# Mutating a minibinder against an AsnC/Lrp ligand binding domain

The starting design is an 83-residue minibinder that lies strand to strand with its target, a transcription regulator AsnC/Lrp ligand binding domain-containing protein from unclassified Theionarchaea. Every structure and outcome here is a computational prediction, not an assay result.

Target sequence: MGFVAKCFENVHEILGIKIEPGAEEPIKKELKKFPEVAAVYVSLGEYDIIALLTIEDSRELADFVSEKVRTLKGVKDTTTTLIRK

Starting binder: DRLYILSLERLGDDIFDITVYLIKDGKTRIATLFYDNGNVVVLENDGITDEDLELAIRFVRVAVRMVKEPSSKSNHRVVVFEV

Predicted complex (target, then binder):
Amino acid sequence: MGFVAKCFENVHEILGIKIEPGAEEPIKKELKKFPEVAAVYVSLGEYDIIALLTIEDSRELADFVSEKVRTLKGVKDTTTTLIRK
Amino acid sequence: DRLYILSLERLGDDIFDITVYLIKDGKTRIATLFYDNGNVVVLENDGITDEDLELAIRFVRVAVRMVKEPSSKSNHRVVVFEV
């Protein structure tokens, strides 16, 4: 079984991002510039991009998603899953 | 074609509360597990198949070894497996 594994100390959220077709690489590049983003994965299905976020504060999380992610060209929608504990 | 995101909260030397986030086929499914010195107990499973859960348990054993040394800053680690 082949797999790649990576460990993180400060990840608190899983952000699912729906995008316009063809916007995967531009959006991935922009997301990687944010210090709040620990990792970005391109995925098929309901969410085209999965980003792991490092934001502890709920107000900062809401502001980041609304002001920095949803404003990126080609982003259609986002869904946030809070990592328990 | 799958992501297993494992959240590990250390409770003791070789004791962890573990949440599995399986991202597969555009859906995120969740299970909670308890690891105690090599023994894994499934506490809850919200939609992960037996086959996918068996792989998750194998990844738990890998993840525990990856985080064997306690972090001086946190009892919480996230390990991501791309399959």

In the binder's fifth strand, Val78, Val80 and Glu82 form backbone hydrogen bonds with target Phe8, Lys6 and Val4. Its first two strands cover target Ile14, Tyr41 and Ile50 and reach the target's C-terminal tail. Each round mutates the current lead, initially this design, and is compared with it.

## Round 1: p.Leu3Met + p.Ile5Pro + p.Val79Met

Binder Leu3 rests on target Tyr41 and Ile50, Ile5 on target Ile14, and Val79 on target Cys7. Can two methionines and a proline stand in?

The variant ranks far lower. The replacements keep their partners, but binder Met66 leaves target Ala5 and binder Val80 leaves target Tyr41. Proline lacks a backbone NH and may distort the first strand.

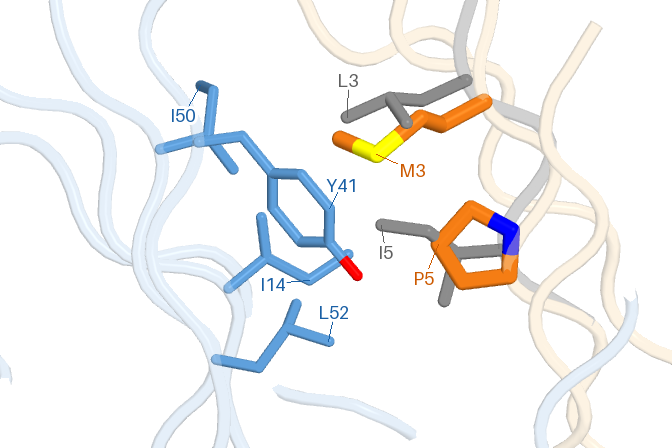
The p.Leu3Met + p.Ile5Pro sites near target Ile14, Tyr41 and Ile50, with old side chains gray, new ones orange and target residues blue. The close-ups each come from a single predicted structure, whose polar contacts are dashed; the text goes by what most predictions agree on, which may be fewer bonds.

## Round 2: p.Ser7Trp + p.Ile23Trp

Binder Ser7 hydrogen-bonds to the backbone of target Arg84, while binder Ile23 touches target Ile50. What do two tryptophans do here?

They underperform in silico. Binder Trp7 keeps the bond and lies against target Ile83 and Arg84, and binder Trp23 adds target Ile14. These gains don't explain the decline, though the large rings may fit awkwardly.

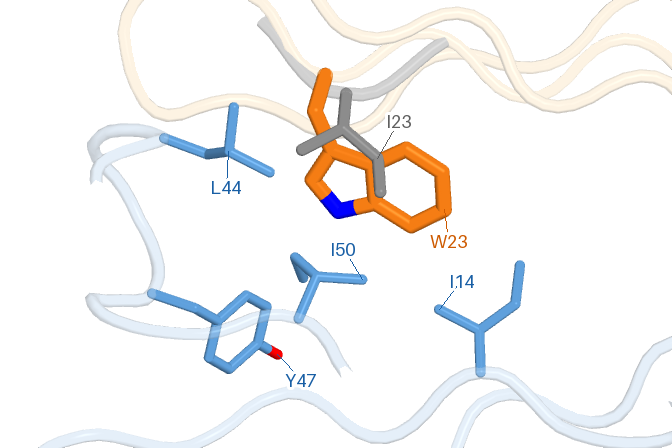
The p.Ile23Trp site among target Ile14, Leu44, Tyr47 and Ile50.

## Round 3: p.Glu9Asp + p.Arg58Leu + p.Val79Trp

On the binder, Glu9 grazes target Lys85, Arg58 has no stable partner, and Val79 meets target Cys7. How does this trio fare?

It gives a poorer predicted binder. Binder Trp79 still meets target Cys7, but binder Met66 again loses target Ala5, hinting that bulk at 79 disturbs neighboring packing.

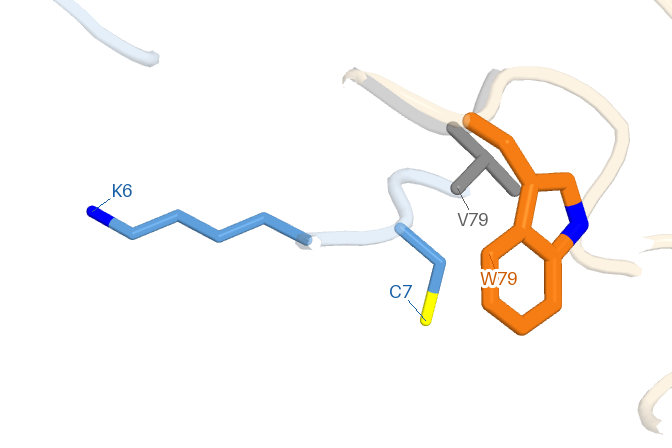
The p.Val79Trp site beside target Lys6 and Cys7.

## Round 4: p.Asp17His + p.Val79Leu + p.Phe81Ile

Binder Asp17 forms a salt bridge with target Lys85, Val79 contacts target Cys7, and Phe81 spans target Phe3 and Ala5. What follows when all three change?

The set is predicted to be severely damaging. The salt bridge disappears, and binder Ile81 and Met66 both fail to reach target Ala5. Lost charge pairing and thinner hydrophobic cover probably contribute.

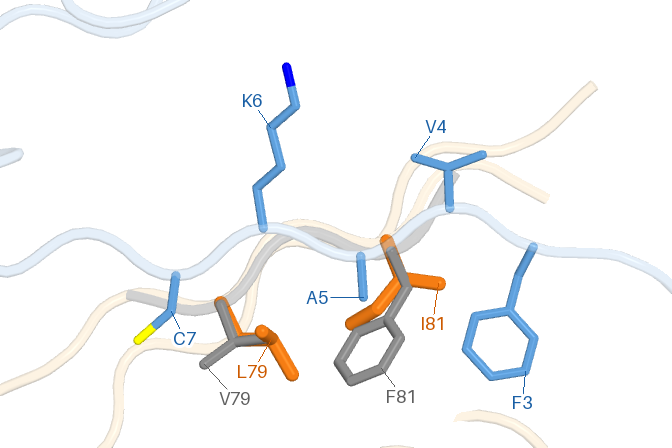
The p.Phe81Ile + p.Val79Leu sites along target Phe3, Ala5 and Cys7.

## Round 5: p.Ile5Leu + p.Val80Phe + p.Glu82Met

Binder Ile5 touches target Ile14. Binder Val80 and Glu82 pair with the target strand and lean on its Tyr41, with Val80 also meeting target Phe8. How do these hydrophobic substitutes compare?

They rank much lower, and the model cannot place the binder reliably. Crowding at 80 could upset the strand pairing, but that remains a guess.

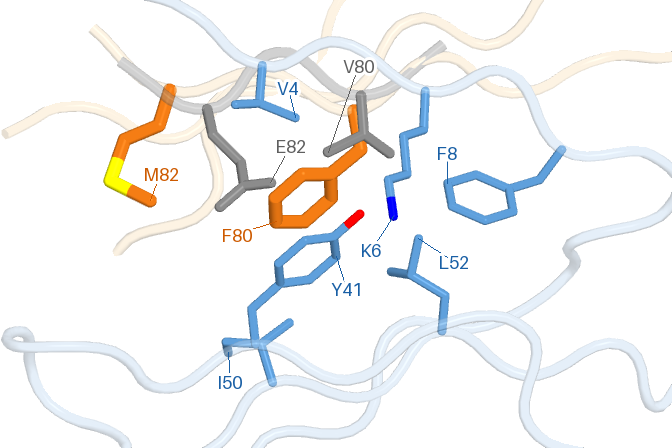
The p.Val80Phe + p.Glu82Met sites with target Val4, Lys6, Phe8 and Tyr41.

## Round 6: p.Asp1Gly + p.Ile30Thr + p.Arg77Gly

Binder Asp1 makes no lasting contact, Ile30 skims target Arg84, and Arg77 lies across target Cys7 and Glu9. What is the effect of trimming them?

The result underperforms in silico. Binder Gly77 only brushes target Phe8, although binder Leu55 gains target Met1 and binder Ser72 bonds to target Glu9. Glycine likely costs both packing and strand rigidity.

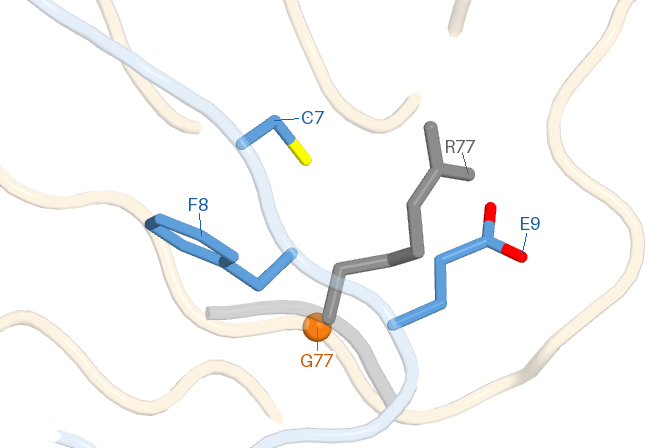
The p.Arg77Gly site opposite target Cys7, Phe8 and Glu9.

## Round 7: p.Leu3Tyr + p.Glu82Asp

Binder Leu3 and Glu82 share target Tyr41, and Leu3 also reaches target Ile50. How does a ring at 3 combine with a shorter acid at 82?

The pair ranks lower. Binder Tyr3 hydrogen-bonds to the backbone of target Val42 but gives up target Ile50, while binder Asp82 loses target Tyr41. The new bond apparently fails to repay the lost packing.

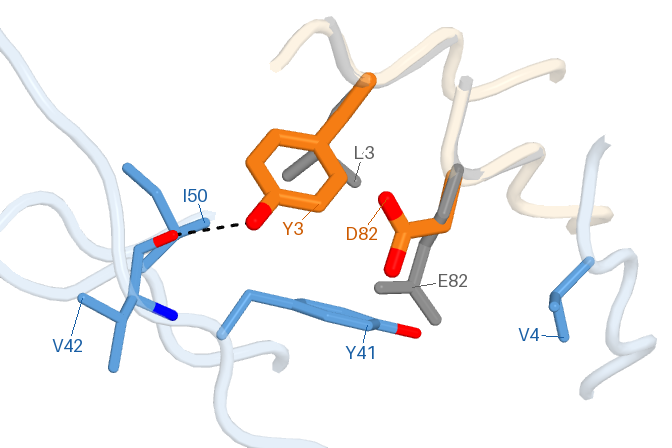
The p.Glu82Asp + p.Leu3Tyr sites around target Val4, Tyr41, Val42 and Ile50.

## Round 8: p.Tyr21Asp + p.Arg77Ile

Binder Tyr21 covers target Ile14, Thr81 and Ile83 and bonds to the backbone of target Arg84. Binder Arg77 meets target Cys7 and Glu9. Where does replacing both leave the design?

It becomes a much poorer predicted binder. Both newcomers make only glancing contact, and binder Ser7 loses its bond to target Arg84. A small, charged aspartate seems ill suited to this largely hydrophobic patch.

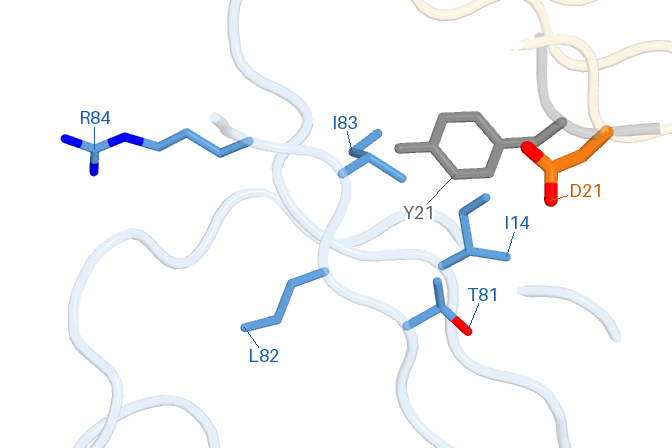
The p.Tyr21Asp site facing target Ile14, Thr81, Ile83 and Arg84.

## Round 9: p.Phe59Met + p.Glu82Asp

In the binder's first helix, Phe59 sits on target Phe3, while binder Glu82 engages target Val4 and Tyr41. What comes of changing these together?

The combination is predicted to be damaging. Binder Met59 holds target Phe3, but binder Asp82 drops the backbone bond. Aspartate's weak preference for strands may be responsible.

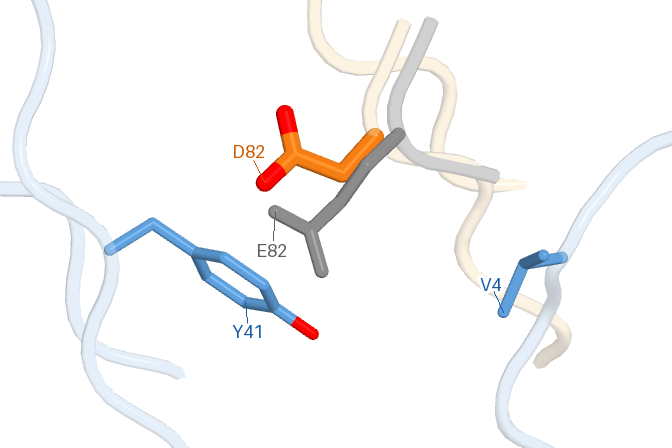
The p.Glu82Asp site near target Val4 and Tyr41.

## Round 10: p.Asp25Arg + p.Thr28Met

Neither binder Asp25, in a loop, nor Thr28, in the third strand, touches the target consistently. Do longer side chains matter here?

The variant outperforms the start in silico and becomes the current lead. Binder Met28 reaches target Ile14 and Thr81, and binder Arg25 and Gly26 pair backbones with target Glu46 and Tyr47. Added hydrophobic cover could help, as could removing an acid near target Glu46.

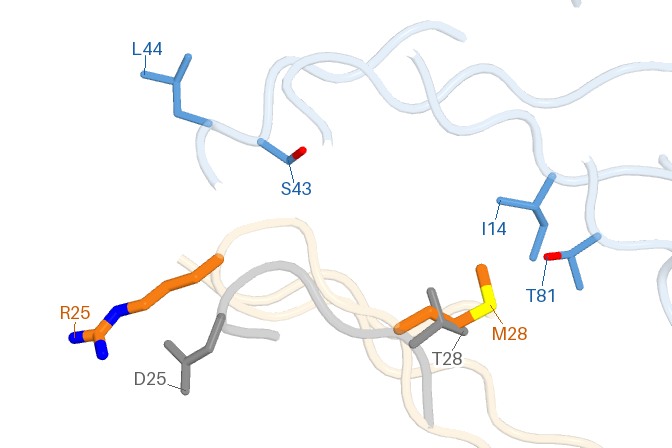
The p.Asp25Arg + p.Thr28Met sites with target Ile14, Ser43, Leu44 and Thr81.

## Round 11: p.Glu9Val + p.Arg58Leu

In the current lead, binder Glu9 rests against target Lys85 and Arg58 has no regular partner. What happens without their charges?

The change is predicted to be tolerated, ranking about level, and is not kept. Binder Val9 still meets target Lys85, suggesting that this contact needs no acid.

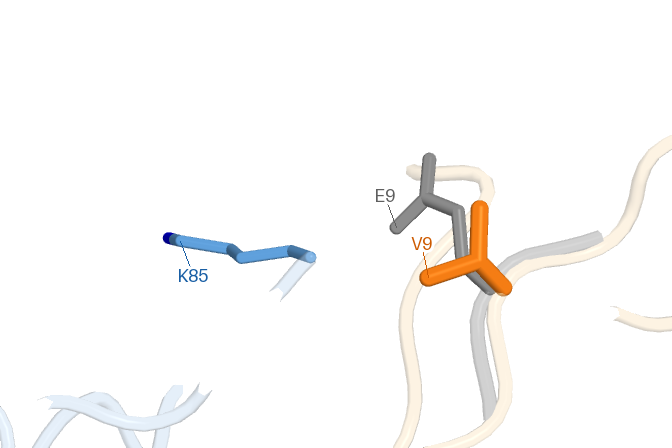
The p.Glu9Val site next to target Lys85.

## Round 12: p.Glu9Val + p.Phe16Tyr + p.Thr32Ile

Binder Glu9 adjoins target Lys85, Phe16 lacks a steady contact, and Thr32 just reaches target Arg84. How does this grouping do?

It is predicted to be advantageous, and all three mutations join the current lead. Binder Ile32 settles against target Arg84, and binder Thr19 gains a hydrogen bond to that arginine. Since valine at 9 was part of a neutral round and binder Tyr16 stays uninvolved, Ile32 is a plausible but unproven contributor.

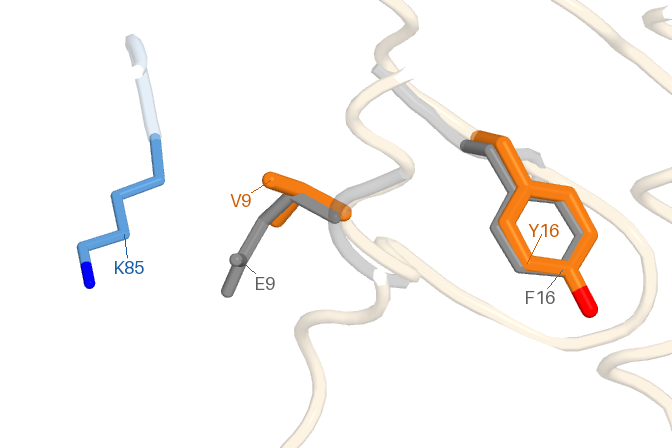
The p.Glu9Val + p.Phe16Tyr sites, shown with target Lys85.

## Round 13: p.Ile23Glu + p.Glu82Asp

Binder Ile23 covers target Ile50, and binder Glu82 engages target Val4 and Tyr41. What do these acidic replacements bring?

The design ranks far lower and docks differently, with neither new residue in steady contact. A charge facing hydrophobic target Ile50, combined with a weakened strand end, may disfavor the original arrangement.

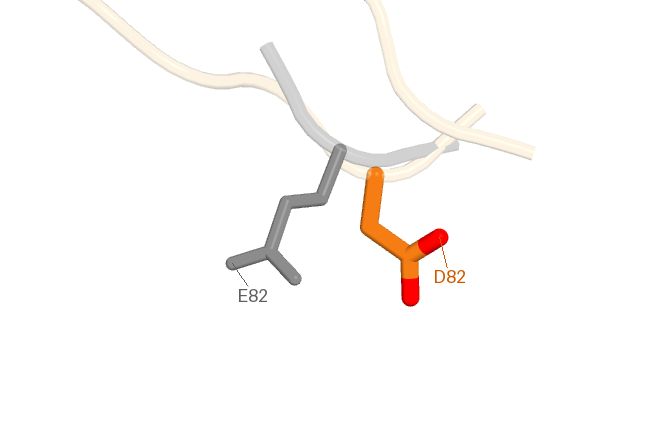
The p.Glu82Asp site, with the old binder laid onto the new pose and no target residue close enough to draw.

## Round 14: p.Lys27Arg + p.Thr49Ser + p.Leu55Ile

Binder Lys27 touches target Glu46, Leu55 touches target Met1, and Thr49 has no stable contact. Do conservative swaps register?

The ranking hardly moves, so the current lead stands. Binder Arg27 forms a salt bridge with target Glu46, but competition from water may limit its worth.

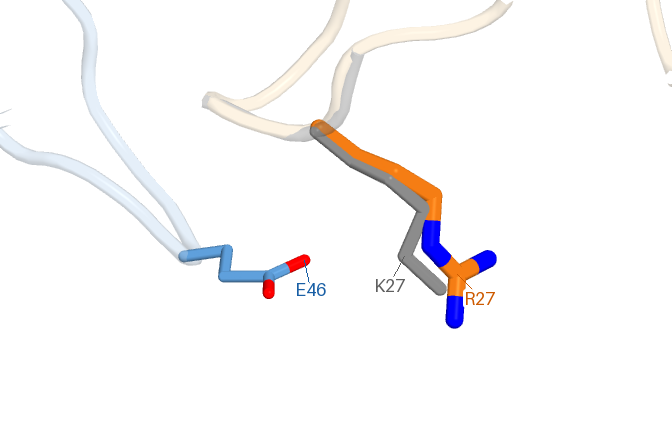
The p.Lys27Arg site beside target Glu46.

## Round 15: p.Ile5Leu + p.Tyr21Arg

Binder Ile5 and Tyr21 both meet target Ile14, and Tyr21 also engages target Ile83 and Arg84. Can leucine and arginine fill these roles?

They underperform badly in silico. Binder Leu5 keeps target Ile14, but binder Arg21 scarcely makes contact, and binder Ser7, Arg25 and Gly26 lose their hydrogen bonds to the target. The tyrosine ring may brace this whole region.

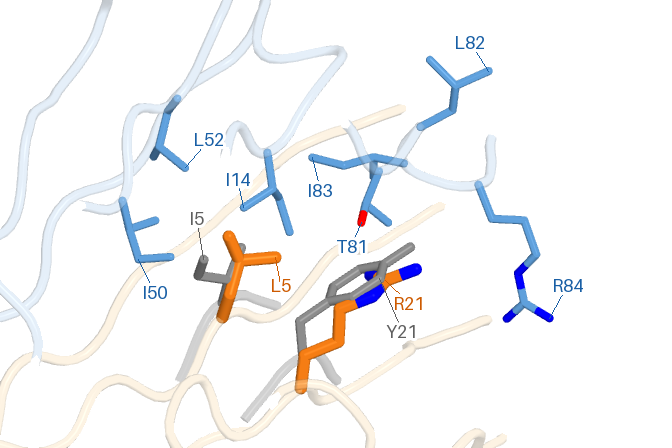
The p.Tyr21Arg + p.Ile5Leu sites near target Ile14, Ile50, Ile83 and Arg84.

## Round 16: p.Arg25Asn + p.Val80Tyr

Binder Arg25 pairs backbones with target Glu46. Binder Val80 does so with target Lys6 and nestles against target Phe8 and Tyr41. How do asparagine and tyrosine compare?

This is a poorer predicted binder, although both backbone links survive. Binder Tyr80 trades target Tyr41 for Ala39 and Leu52. As in round 5, a ring may be too bulky here, though losing the charge at 25 could also matter.

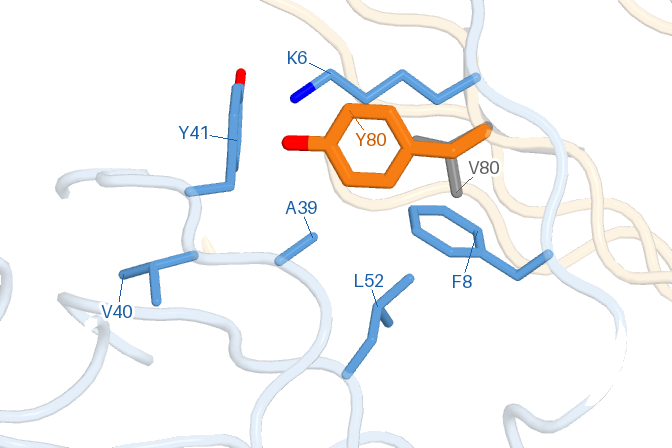
The p.Val80Tyr site among target Phe8, Ala39, Tyr41 and Leu52.

## Round 17: p.Thr19Asn + p.Tyr21Met

Binder Thr19 and Tyr21 both hydrogen-bond to target Arg84, with the ring also covering target Ile14 and Ile83. What does exchanging both do?

It is predicted to be highly damaging, and no dependable docking emerges. Methionine is hydrophobic but has neither ring nor hydroxyl, so greasiness alone may not suffice at 21.

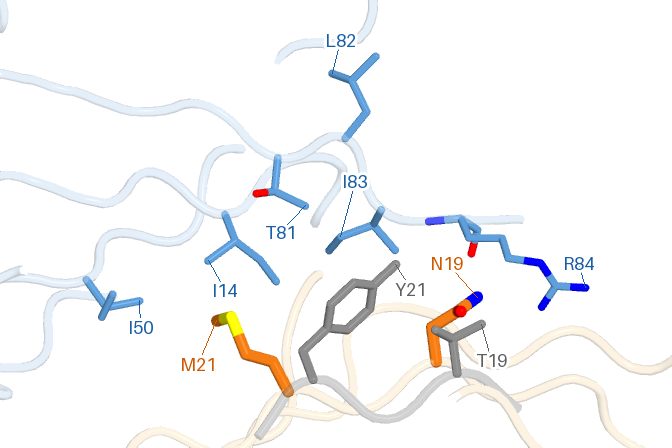
The p.Tyr21Met + p.Thr19Asn variant laid onto the earlier pose, with target Ile14, Ile83 and Arg84.

## Round 18: p.Phe59Leu + p.Glu82Val

Binder Phe59 contacts target Phe3, and binder Glu82 meets target Val4 and Tyr41. How do aliphatic side chains serve?

They are predicted to be tolerated, ranking about the same, and are not carried forward. Both retain their partners. Set against the aspartate variants, this suggests that position 82 needs strand-friendly packing more than charge.

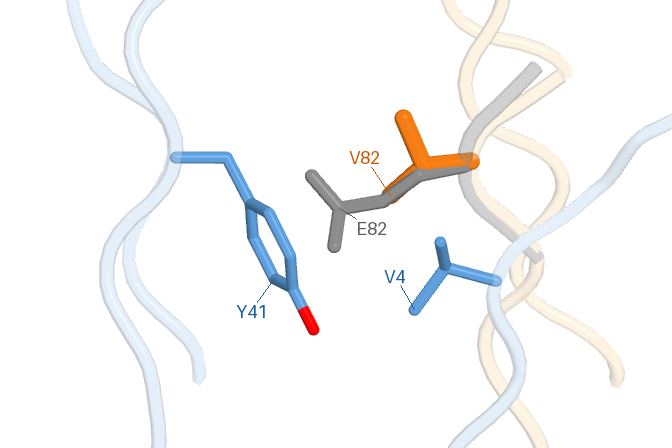
The p.Glu82Val site against target Val4 and Tyr41.

## What this target wants

The best design comes from round 12 and carries p.Glu9Val + p.Phe16Tyr + p.Asp25Arg + p.Thr28Met + p.Thr32Ile. It ranks far higher than the start, with a confidently modelled interface.

Final binder: DRLYILSLVRLGDDIYDITVYLIKRGKMRIAILFYDNGNVVVLENDGITDEDLELAIRFVRVAVRMVKEPSSKSNHRVVVFEV

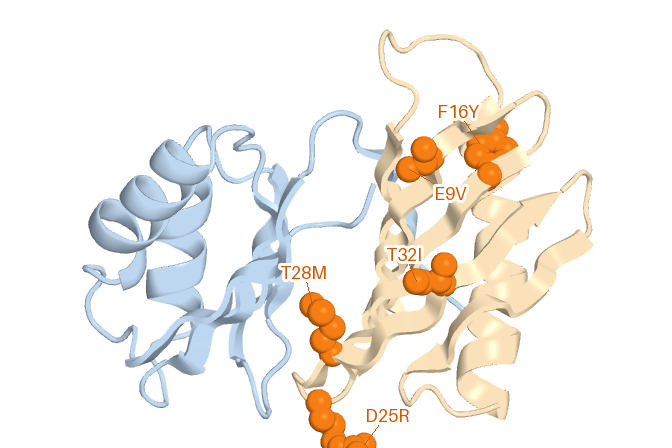
The final complex, with the target pale blue, the binder pale orange and side chains that differ from the start as orange spheres.

Mutations always came in groups, so each positional preference is an inference. The predictions favor a binder strand paired with target Val4, Lys6 and Phe8, with compact valines at 78 to 80, arginine at 77, and glutamate or valine at 82. Binder Phe81 covers target Phe3 and Ala5, helped by phenylalanine or leucine at 59.

Over target Ile14, Tyr41 and Ile50, they favor the binder's aliphatic Leu3, Ile5 and Ile23, extended by Met28 and the loop carrying Arg25. Binder Tyr21 looks especially valuable, since every variant replacing it ranks far lower. Around target Arg84, they favor hydrogen bonds from binder Ser7 and Thr19, a salt bridge from Asp17, and packing from Ile32.

The predictions disfavor proline or glycine in the binder's contacting strands, charges at 21 or 23, larger side chains at 79 or 80, and aspartate at 82. Extra contacts alone do not ensure better predicted binding: the gains here come from building out the edges while preserving the central fit.